# Side chains at the interface of an antibody Fv and a helix-turn-helix regulator

The target is a helix-turn-helix transcriptional regulator from Alphaproteobacteria: MAKREIPSTKRILARNLRQLRLARGFSQDDLAAEAGLRQALISAIEVGTANPTLDSLDRVASALKIDLSILLDRAAR

The starting antibody Fv is: VH: QVQLQESGPGLVKPSQTLSLTCSFSGFSLDNPFVMLGWIRQPSGKGLEWLAHIFFEDRKFYNPSLKSRLTISKDTSKNQVSLKITSVTAADTAVYFCAHMEFPYAESTYWGQGTLVTVSS VL: DIQMTQSTSSLSASVGDRVTITCRASQSIADDLNWYQQKPGKAVKLLIYYADGLASGVPSRFSGSGSGTDYTLTISSLQQEDFATYFCQQIYTSTETFGQGTKLEIK

Modelled complex:
Amino acid sequence: MAKREIPSTKRILARNLRQLRLARGFSQDDLAAEAGLRQALISAIEVGTANPTLDSLDRVASALKIDLSILLDRAAR
Amino acid sequence: QVQLQESGPGLVKPSQTLSLTCSFSGFSLDNPFVMLGWIRQPSGKGLEWLAHIFFEDRKFYNPSLKSRLTISKDTSKNQVSLKITSVTAADTAVYFCAHMEFPYAESTYWGQGTLVTVSS
Amino acid sequence: DIQMTQSTSSLSASVGDRVTITCRASQSIADDLNWYQQKPGKAVKLLIYYADGLASGVPSRFSGSGSGTDYTLTISSLQQEDFATYFCQQIYTSTETFGQGTKLEIK
Repeated sequence: MAKREIPSTKRILARNLRQLRLARGFSQDDLAAEAGLRQALISAIEVGTANPTLDSLDRVASALKIDLSILLDRAAR
Repeated sequence: QVQLQESGPGLVKPSQTLSLTCSFSGFSLDNPFVMLGWIRQPSGKGLEWLAHIFFEDRKFYNPSLKSRLTISKDTSKNQVSLKITSVTAADTAVYFCAHMEFPYAESTYWGQGTLVTVSS
Repeated sequence: DIQMTQSTSSLSASVGDRVTITCRASQSIADDLNWYQQKPGKAVKLLIYYADGLASGVPSRFSGSGSGTDYTLTISSLQQEDFATYFCQQIYTSTETFGQGTKLEIK
């Protein structure tokens, strides 16, 4: 029996970060500045190619004023 | 449970301003991840997004209509309003309000719509 | 602005058929695409969110696929209640846009 493709953590994170950033009205540059990170890292997360540290994710969550868990939530309620 | 109800004038004369209100319950526009927006559909045609508004009064408009549109909110009344100035017959449509909560795109709800006819 | 194109405006099919409806974006939208069903006199219903997520209460015969600029809604075995108009919507930018719609009619 072939296994279904399960969305990777990177794909989930990319989606959630983009949508949460847009909901807060941030450009990638705005979010990077608020989080104390480089824009290139925000961009790489949103295209699904980065493997960010937990510290980087904490900074992003703090900048967005959310719990870190929302960044990794599967986006179904 | 999210509920949305549009109300409008039914009939508007050309050149007047069309005013629509969306009354809502089951969520708050004090939530920064919630938006409420307006979409219209002329009879037998597709959906056209008009505008949406977020918690911190951030507003976005369809660029082709932007000069004629004003979206606003009244959080104490749980209402979002849309005004369209200088209406013509091309503005005759069913007008919907819709809700989305980011990043939870599954949490998307539409009202039943209200018909507005522009006729002399 | 991102333009969303549903190249087929109307499509005739019979109960039991497999139906595909396509949507093309004018630029990559990174799976930020919803599919909706609309029946006359009914509220618009979300079917698919984020290109491939099945909305709660939607039958499993509906599925979404695609990436980048090209997206597809599939109904694996058409039922009587599935005759409706189907719209895609991009949510990648703050200026949301819809496809023109594809009306699915009984043959």

The site includes the target's helix from Arg15 to Arg24, the loop after it, and the C-terminal stretch through Ile66, Ile70 and Arg77. Binder residues are marked VH or VL and numbered sequentially along each chain; unmarked residues are the target's.

Every structure and effect here is computed, and none is measured. Each mutant is built on and compared with the baseline, the best design so far.

## Around the helix and its following loop

The first mutant changes VH Met35 to Ile and VH Phe60 to His, replacing residues with no steady target contact. Binding-wise, it is predicted to be improved, and it becomes the baseline. VH Ile35 rests against Ala23, and VH His60 hydrogen-bonds to the Gly25 backbone. Either may help, but the pose also shifts, so neither earns sole credit.

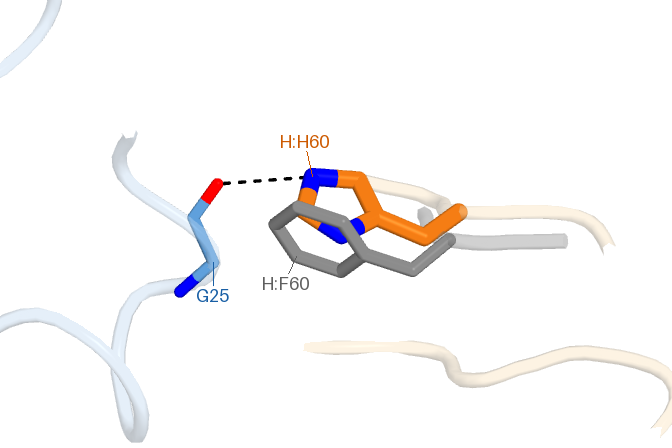
VH Phe60 to His near Gly25, with the old binder overlaid on the new pose (old side chain gray, new orange, target residues blue). These views use one predicted model apiece and draw its polar contacts as dashes; the discussion ignores those that don't recur across predictions.

Next come VH Phe102 to Ser and VL Asp32 to Gln. The ring lies against Gln19 and Ala23, while the carboxylate pairs with Arg18 and hydrogen-bonds to Gln19. As far as predicted binding goes, the pair is highly detrimental. No reliable pose emerges, so losing a nonpolar surface and a charge is only a plausible cause.

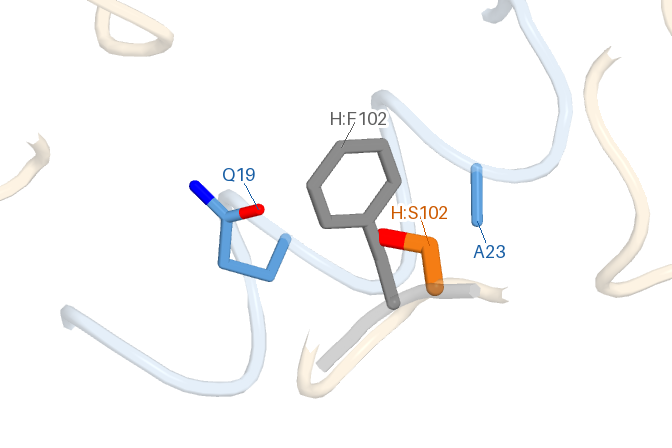
VH Phe102 to Ser, with Gln19 and Ala23.

VL Tyr50 to Thr and VL Ile91 to Val alter two hydrogen-bond partners of Gln19; the tyrosine also contacts Arg77. Swap them in and the Fv ends up a weaker predicted binder. VL Thr50 only grazes Arg15, and VL Val91 hardly reaches Leu22. The smaller side chains probably leave the helix less well enclosed.

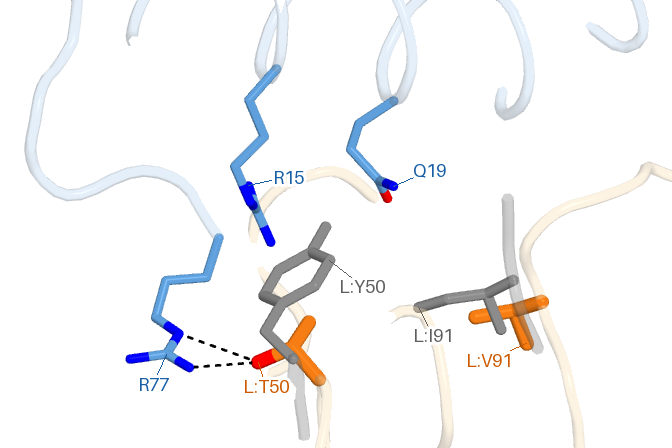
VL Tyr50 to Thr and VL Ile91 to Val, with Arg15, Gln19 and Arg77.

## The Leu20 patch and its rim

VH Pro103 touches Leu20 and Ala76, and VH Tyr104 also meets Ala76. Introducing Leu at both positions is expected to lower binding sharply. The complex cannot be modelled with confidence, though the loop may need proline's rigidity, tyrosine's ring, or both.

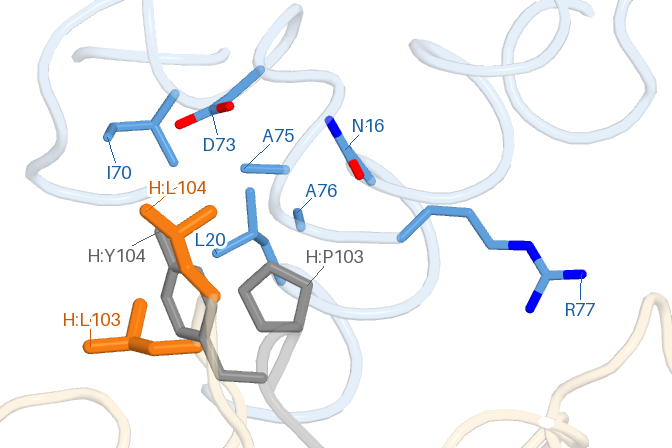
VH Pro103 and VH Tyr104 to Leu, with target residues including Leu20, Asp73 and Ala76.

VH Phe33 to Arg replaces a ring lying on Leu20, Ile66 and Ile70. Alongside it, VH Arg58 to Ala removes a side chain that contacts Gly25 and Phe26 and pairs with Asp30. The prediction flags a possible affinity loss. In a shifted pose, VH Arg33 pairs with Asp73 and VH Ala58 touches Arg24. The new salt bridge apparently cannot repay the lost packing and charge pairing.

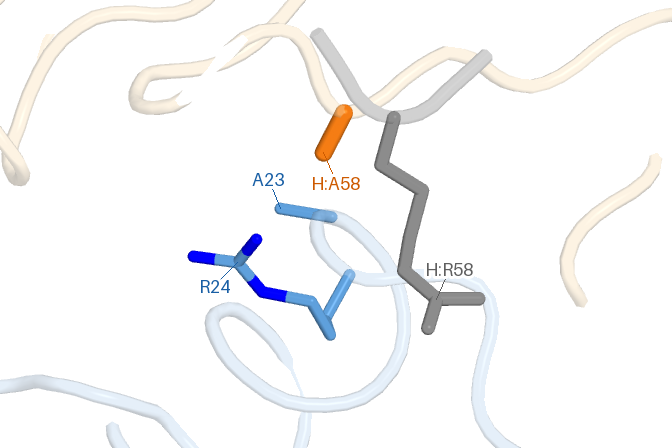
VH Arg58 to Ala near Ala23 and Arg24, with the old binder overlaid on the new pose.

VH Phe33 to Met changes only the residue on Leu20, Ile66 and Ile70. In modelled binding, this mutant is greatly improved, and it becomes the baseline. Methionine keeps those partners, while VH Pro32 gains contact with Lys65, VH Pro103 with Ile70 and VH Tyr104 with Asp73. A flexible nonpolar chain may fit the patch more snugly than a ring, letting its neighbours settle.

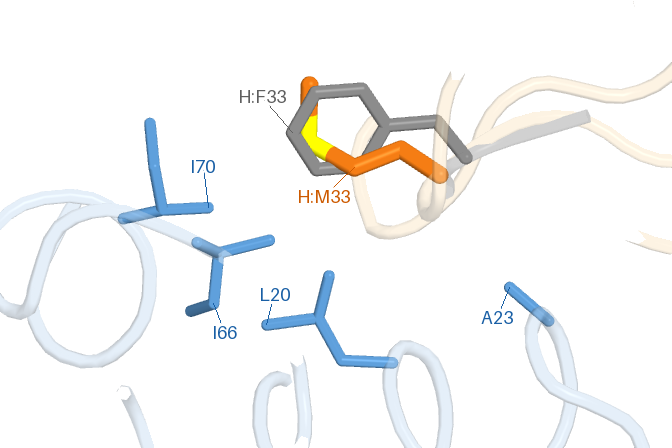
VH Phe33 to Met, with Leu20, Ala23, Ile66 and Ile70.

Now take VH Pro32 to Ile with VL Tyr50 to Trp. The proline sits against Lys65 and Ile66, the tyrosine against Arg15 and Gln19. For predicted binding, the combination is strongly detrimental. VH Ile32 trades Ile66 for Arg24, VL Trp50 loses Gln19, and VH Phe55 leaves Arg24 and Lys65. Either mutation could be responsible.

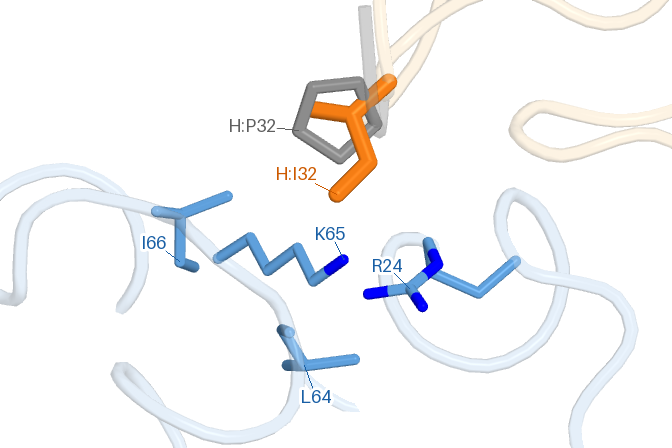
VH Pro32 to Ile, with Arg24, Leu64, Lys65 and Ile66.

VH Pro32 to Leu alters the same contact with Lys65 and Ile66 on its own. Swap it in and the Fv is predicted to end up a far weaker binder. Leucine also trades Ile66 for Arg24, VH Phe55 again loses its partners, and VH Met33 loses Ile66. Proline's compact ring probably shapes the loop so that nearby side chains can reach the target.

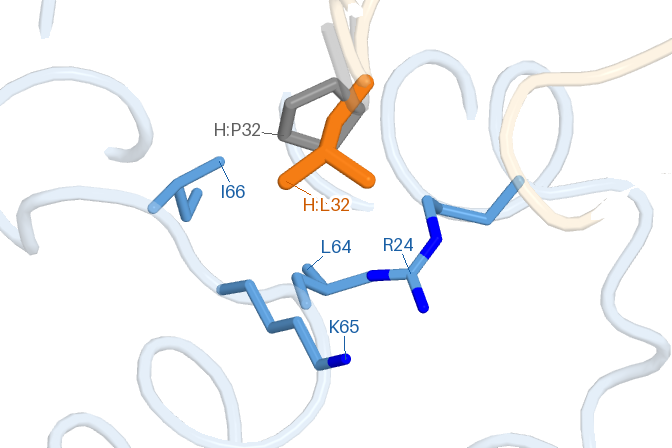
VH Pro32 to Leu, with Arg24, Leu64, Lys65 and Ile66.

## The arginines facing VL

VL Asp32 to Trp replaces a carboxylate that now pairs with Arg15 and Arg18 and hydrogen-bonds to Gln19. Introducing it is expected to lower binding. Tryptophan leans on Arg15 and Gln19, and VH Pro103 and VH Tyr104 lose contacts. Bulk seems a poor substitute for negative charge here.

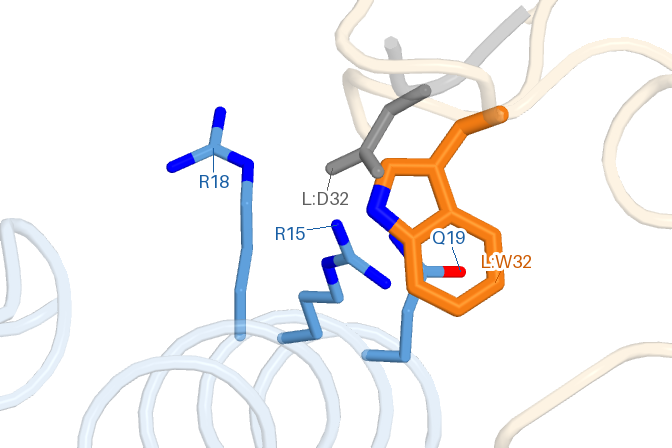
VL Asp32 to Trp, with Arg15, Arg18 and Gln19.

Next door, VL Asp31 to Leu removes a salt bridge with Arg11. The prediction flags this mutation as possibly neutral for affinity, and the baseline stays. Leucine finds no lasting contact. The bridge may contribute little, as is common where water competes for the charges.

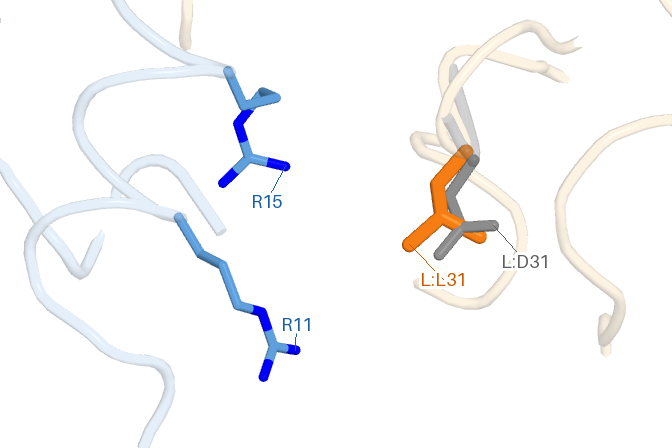
VL Asp31 to Leu, with Arg11 and Arg15.

## CDR-H1 and the helix face

VH Met33 to Gly removes the side chain covering Leu20, Ile66 and Ile70. Binding-wise, the mutant is predicted to be severely impaired. Glycine merely brushes Ala23, and VL Asp32 loses its bridge to Arg15. The likely cost is a nonpolar patch left unfilled.

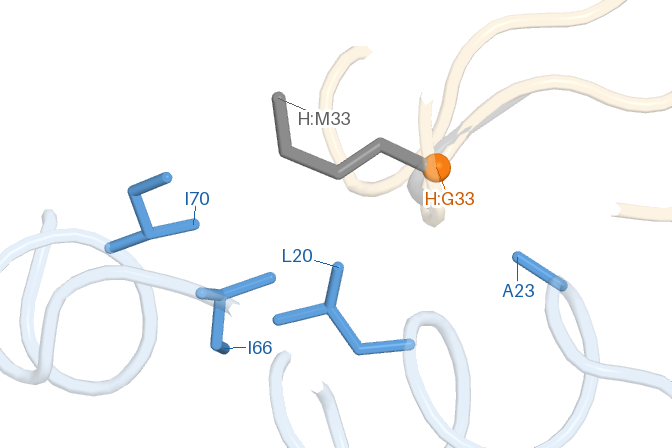
VH Met33 to Gly, with Leu20, Ala23, Ile66 and Ile70.

VH Pro32 to Glu and VH Phe102 to Ser change the proline on Lys65 and Ile66 and the ring on Gln19 and Ala23. As far as computed binding goes, they are very detrimental. There is no dependable pose to interpret. The result fits the other mutants at these positions, although the serine is never tested alone.

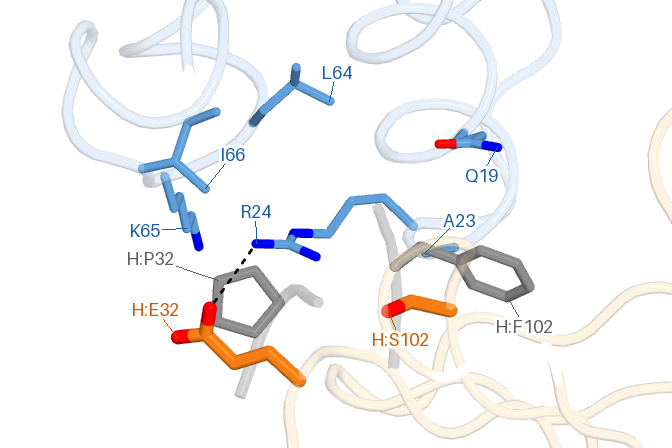
VH Pro32 to Glu and VH Phe102 to Ser, with target residues including Gln19, Ala23, Lys65 and Ile66.

Consider VH Val34 to Leu with VL Ile91 to Val. VH Val34 only skims Ala23, while VL Ile91 hydrogen-bonds to Gln19 through its backbone. Swap in both and the Fv ends up a much weaker predicted binder. Both contacts persist, so they do not explain the drop. The effect may be indirect, since VH Pro32 loses Ile66 and VH Arg58 loses its hydrogen bond to Gly25.

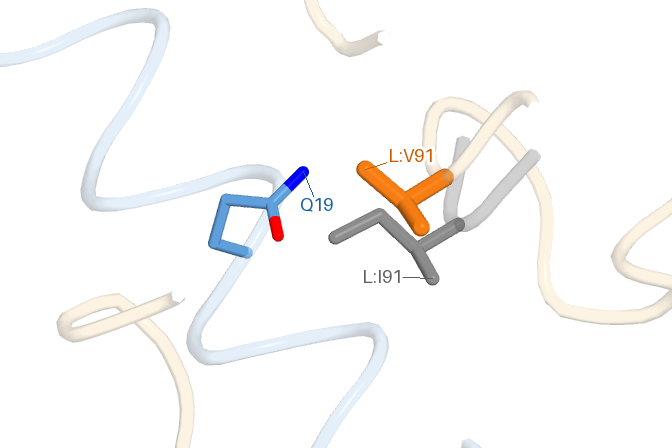
VL Ile91 to Val, with Gln19.

## The edges of the site

VL Gly53 to Asn and VL Glu96 to Leu replace residues that make no consistent target contact. Introducing them is predicted to raise binding, and this mutant becomes the baseline. VL Asn53 hydrogen-bonds to the Arg77 backbone, and VL Leu96 meets Leu22, joined by VH Ile35 and VH Phe102. Enclosing Leu22, holding the tail, or both may outweigh contacts lost at Ile66 and Ala76.

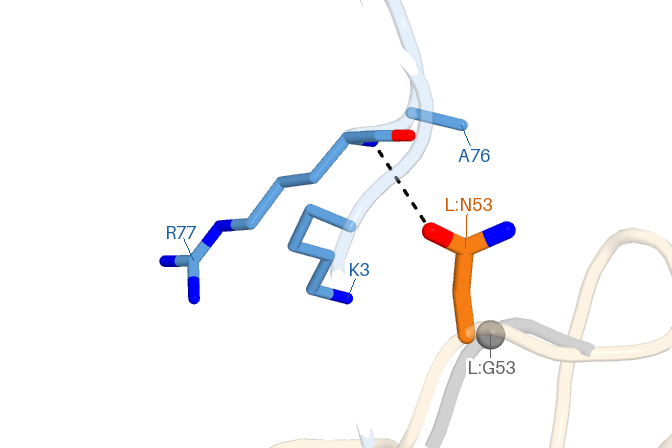
VL Gly53 to Asn, with Lys3, Ala76 and Arg77.

VH His60 to Thr replaces the ring that touches Gly25 and hydrogen-bonds to its backbone. The computed flag here is for possibly unchanged affinity, so the baseline keeps histidine. Threonine makes no steady contact, suggesting that this hydrogen bond is dispensable.

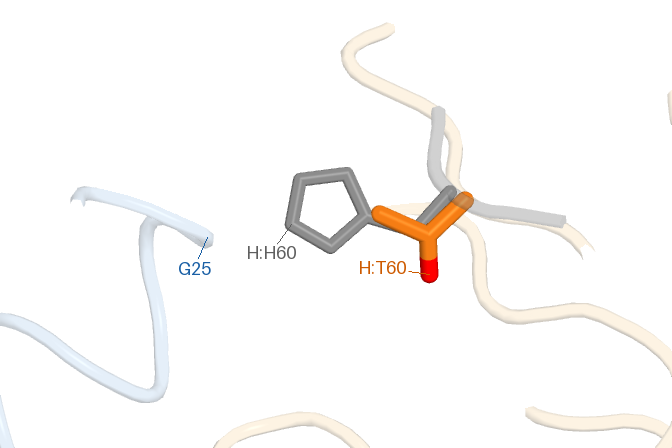
VH His60 to Thr, with Gly25.

## The whole interface

The best design carries VH Phe33 to Met, VH Met35 to Ile, VH Phe60 to His, VL Gly53 to Asn and VL Glu96 to Leu. Its interface is confidently modelled, and its predicted binding is far better than the starting Fv's.

Its sequence is: VH: QVQLQESGPGLVKPSQTLSLTCSFSGFSLDNPMVILGWIRQPSGKGLEWLAHIFFEDRKHYNPSLKSRLTISKDTSKNQVSLKITSVTAADTAVYFCAHMEFPYAESTYWGQGTLVTVSS VL: DIQMTQSTSSLSASVGDRVTITCRASQSIADDLNWYQQKPGKAVKLLIYYADNLASGVPSRFSGSGSGTDYTLTISSLQQEDFATYFCQQIYTSTLTFGQGTKLEIK

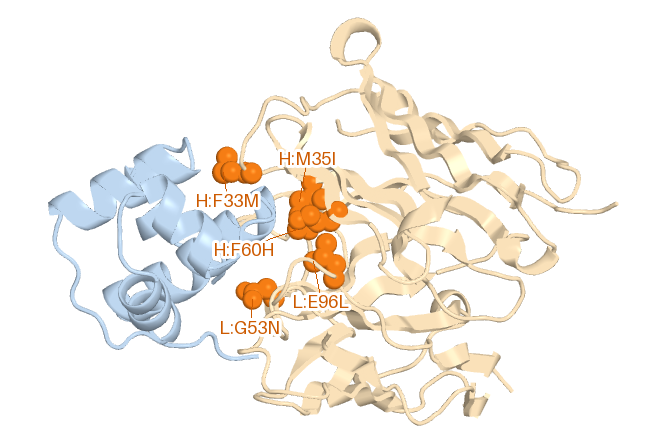
The final complex, with the target pale blue, the binder pale orange and side chains that differ from the start as orange spheres.

The predictions most clearly favor flexible, nonpolar methionine at VH 33 against Leu20 and Ile70, proline at VH 32 beside Lys65 and Ile66, and aspartate at VL 32 facing Arg15 and Arg18.

On the less direct evidence of paired mutations, they favor nonpolar VH Ile35, VH Phe102 and VL Leu96 around Leu22, and polar VL Asn53 at the target's tail. They also favor keeping VH Pro103 and VH Tyr104 near Leu20 and Asp73, VH Arg58 opposite Asp30, and VL Tyr50 on Gln19. VL 31 and VH 60 appear more tolerant.

They argue against putting arginine or glycine on the nonpolar patch, replacing VH Pro32, or trading the charge of VL Asp32 for bulk. Even conservative changes at VH Val34 and VL Ile91 are disfavored when made together.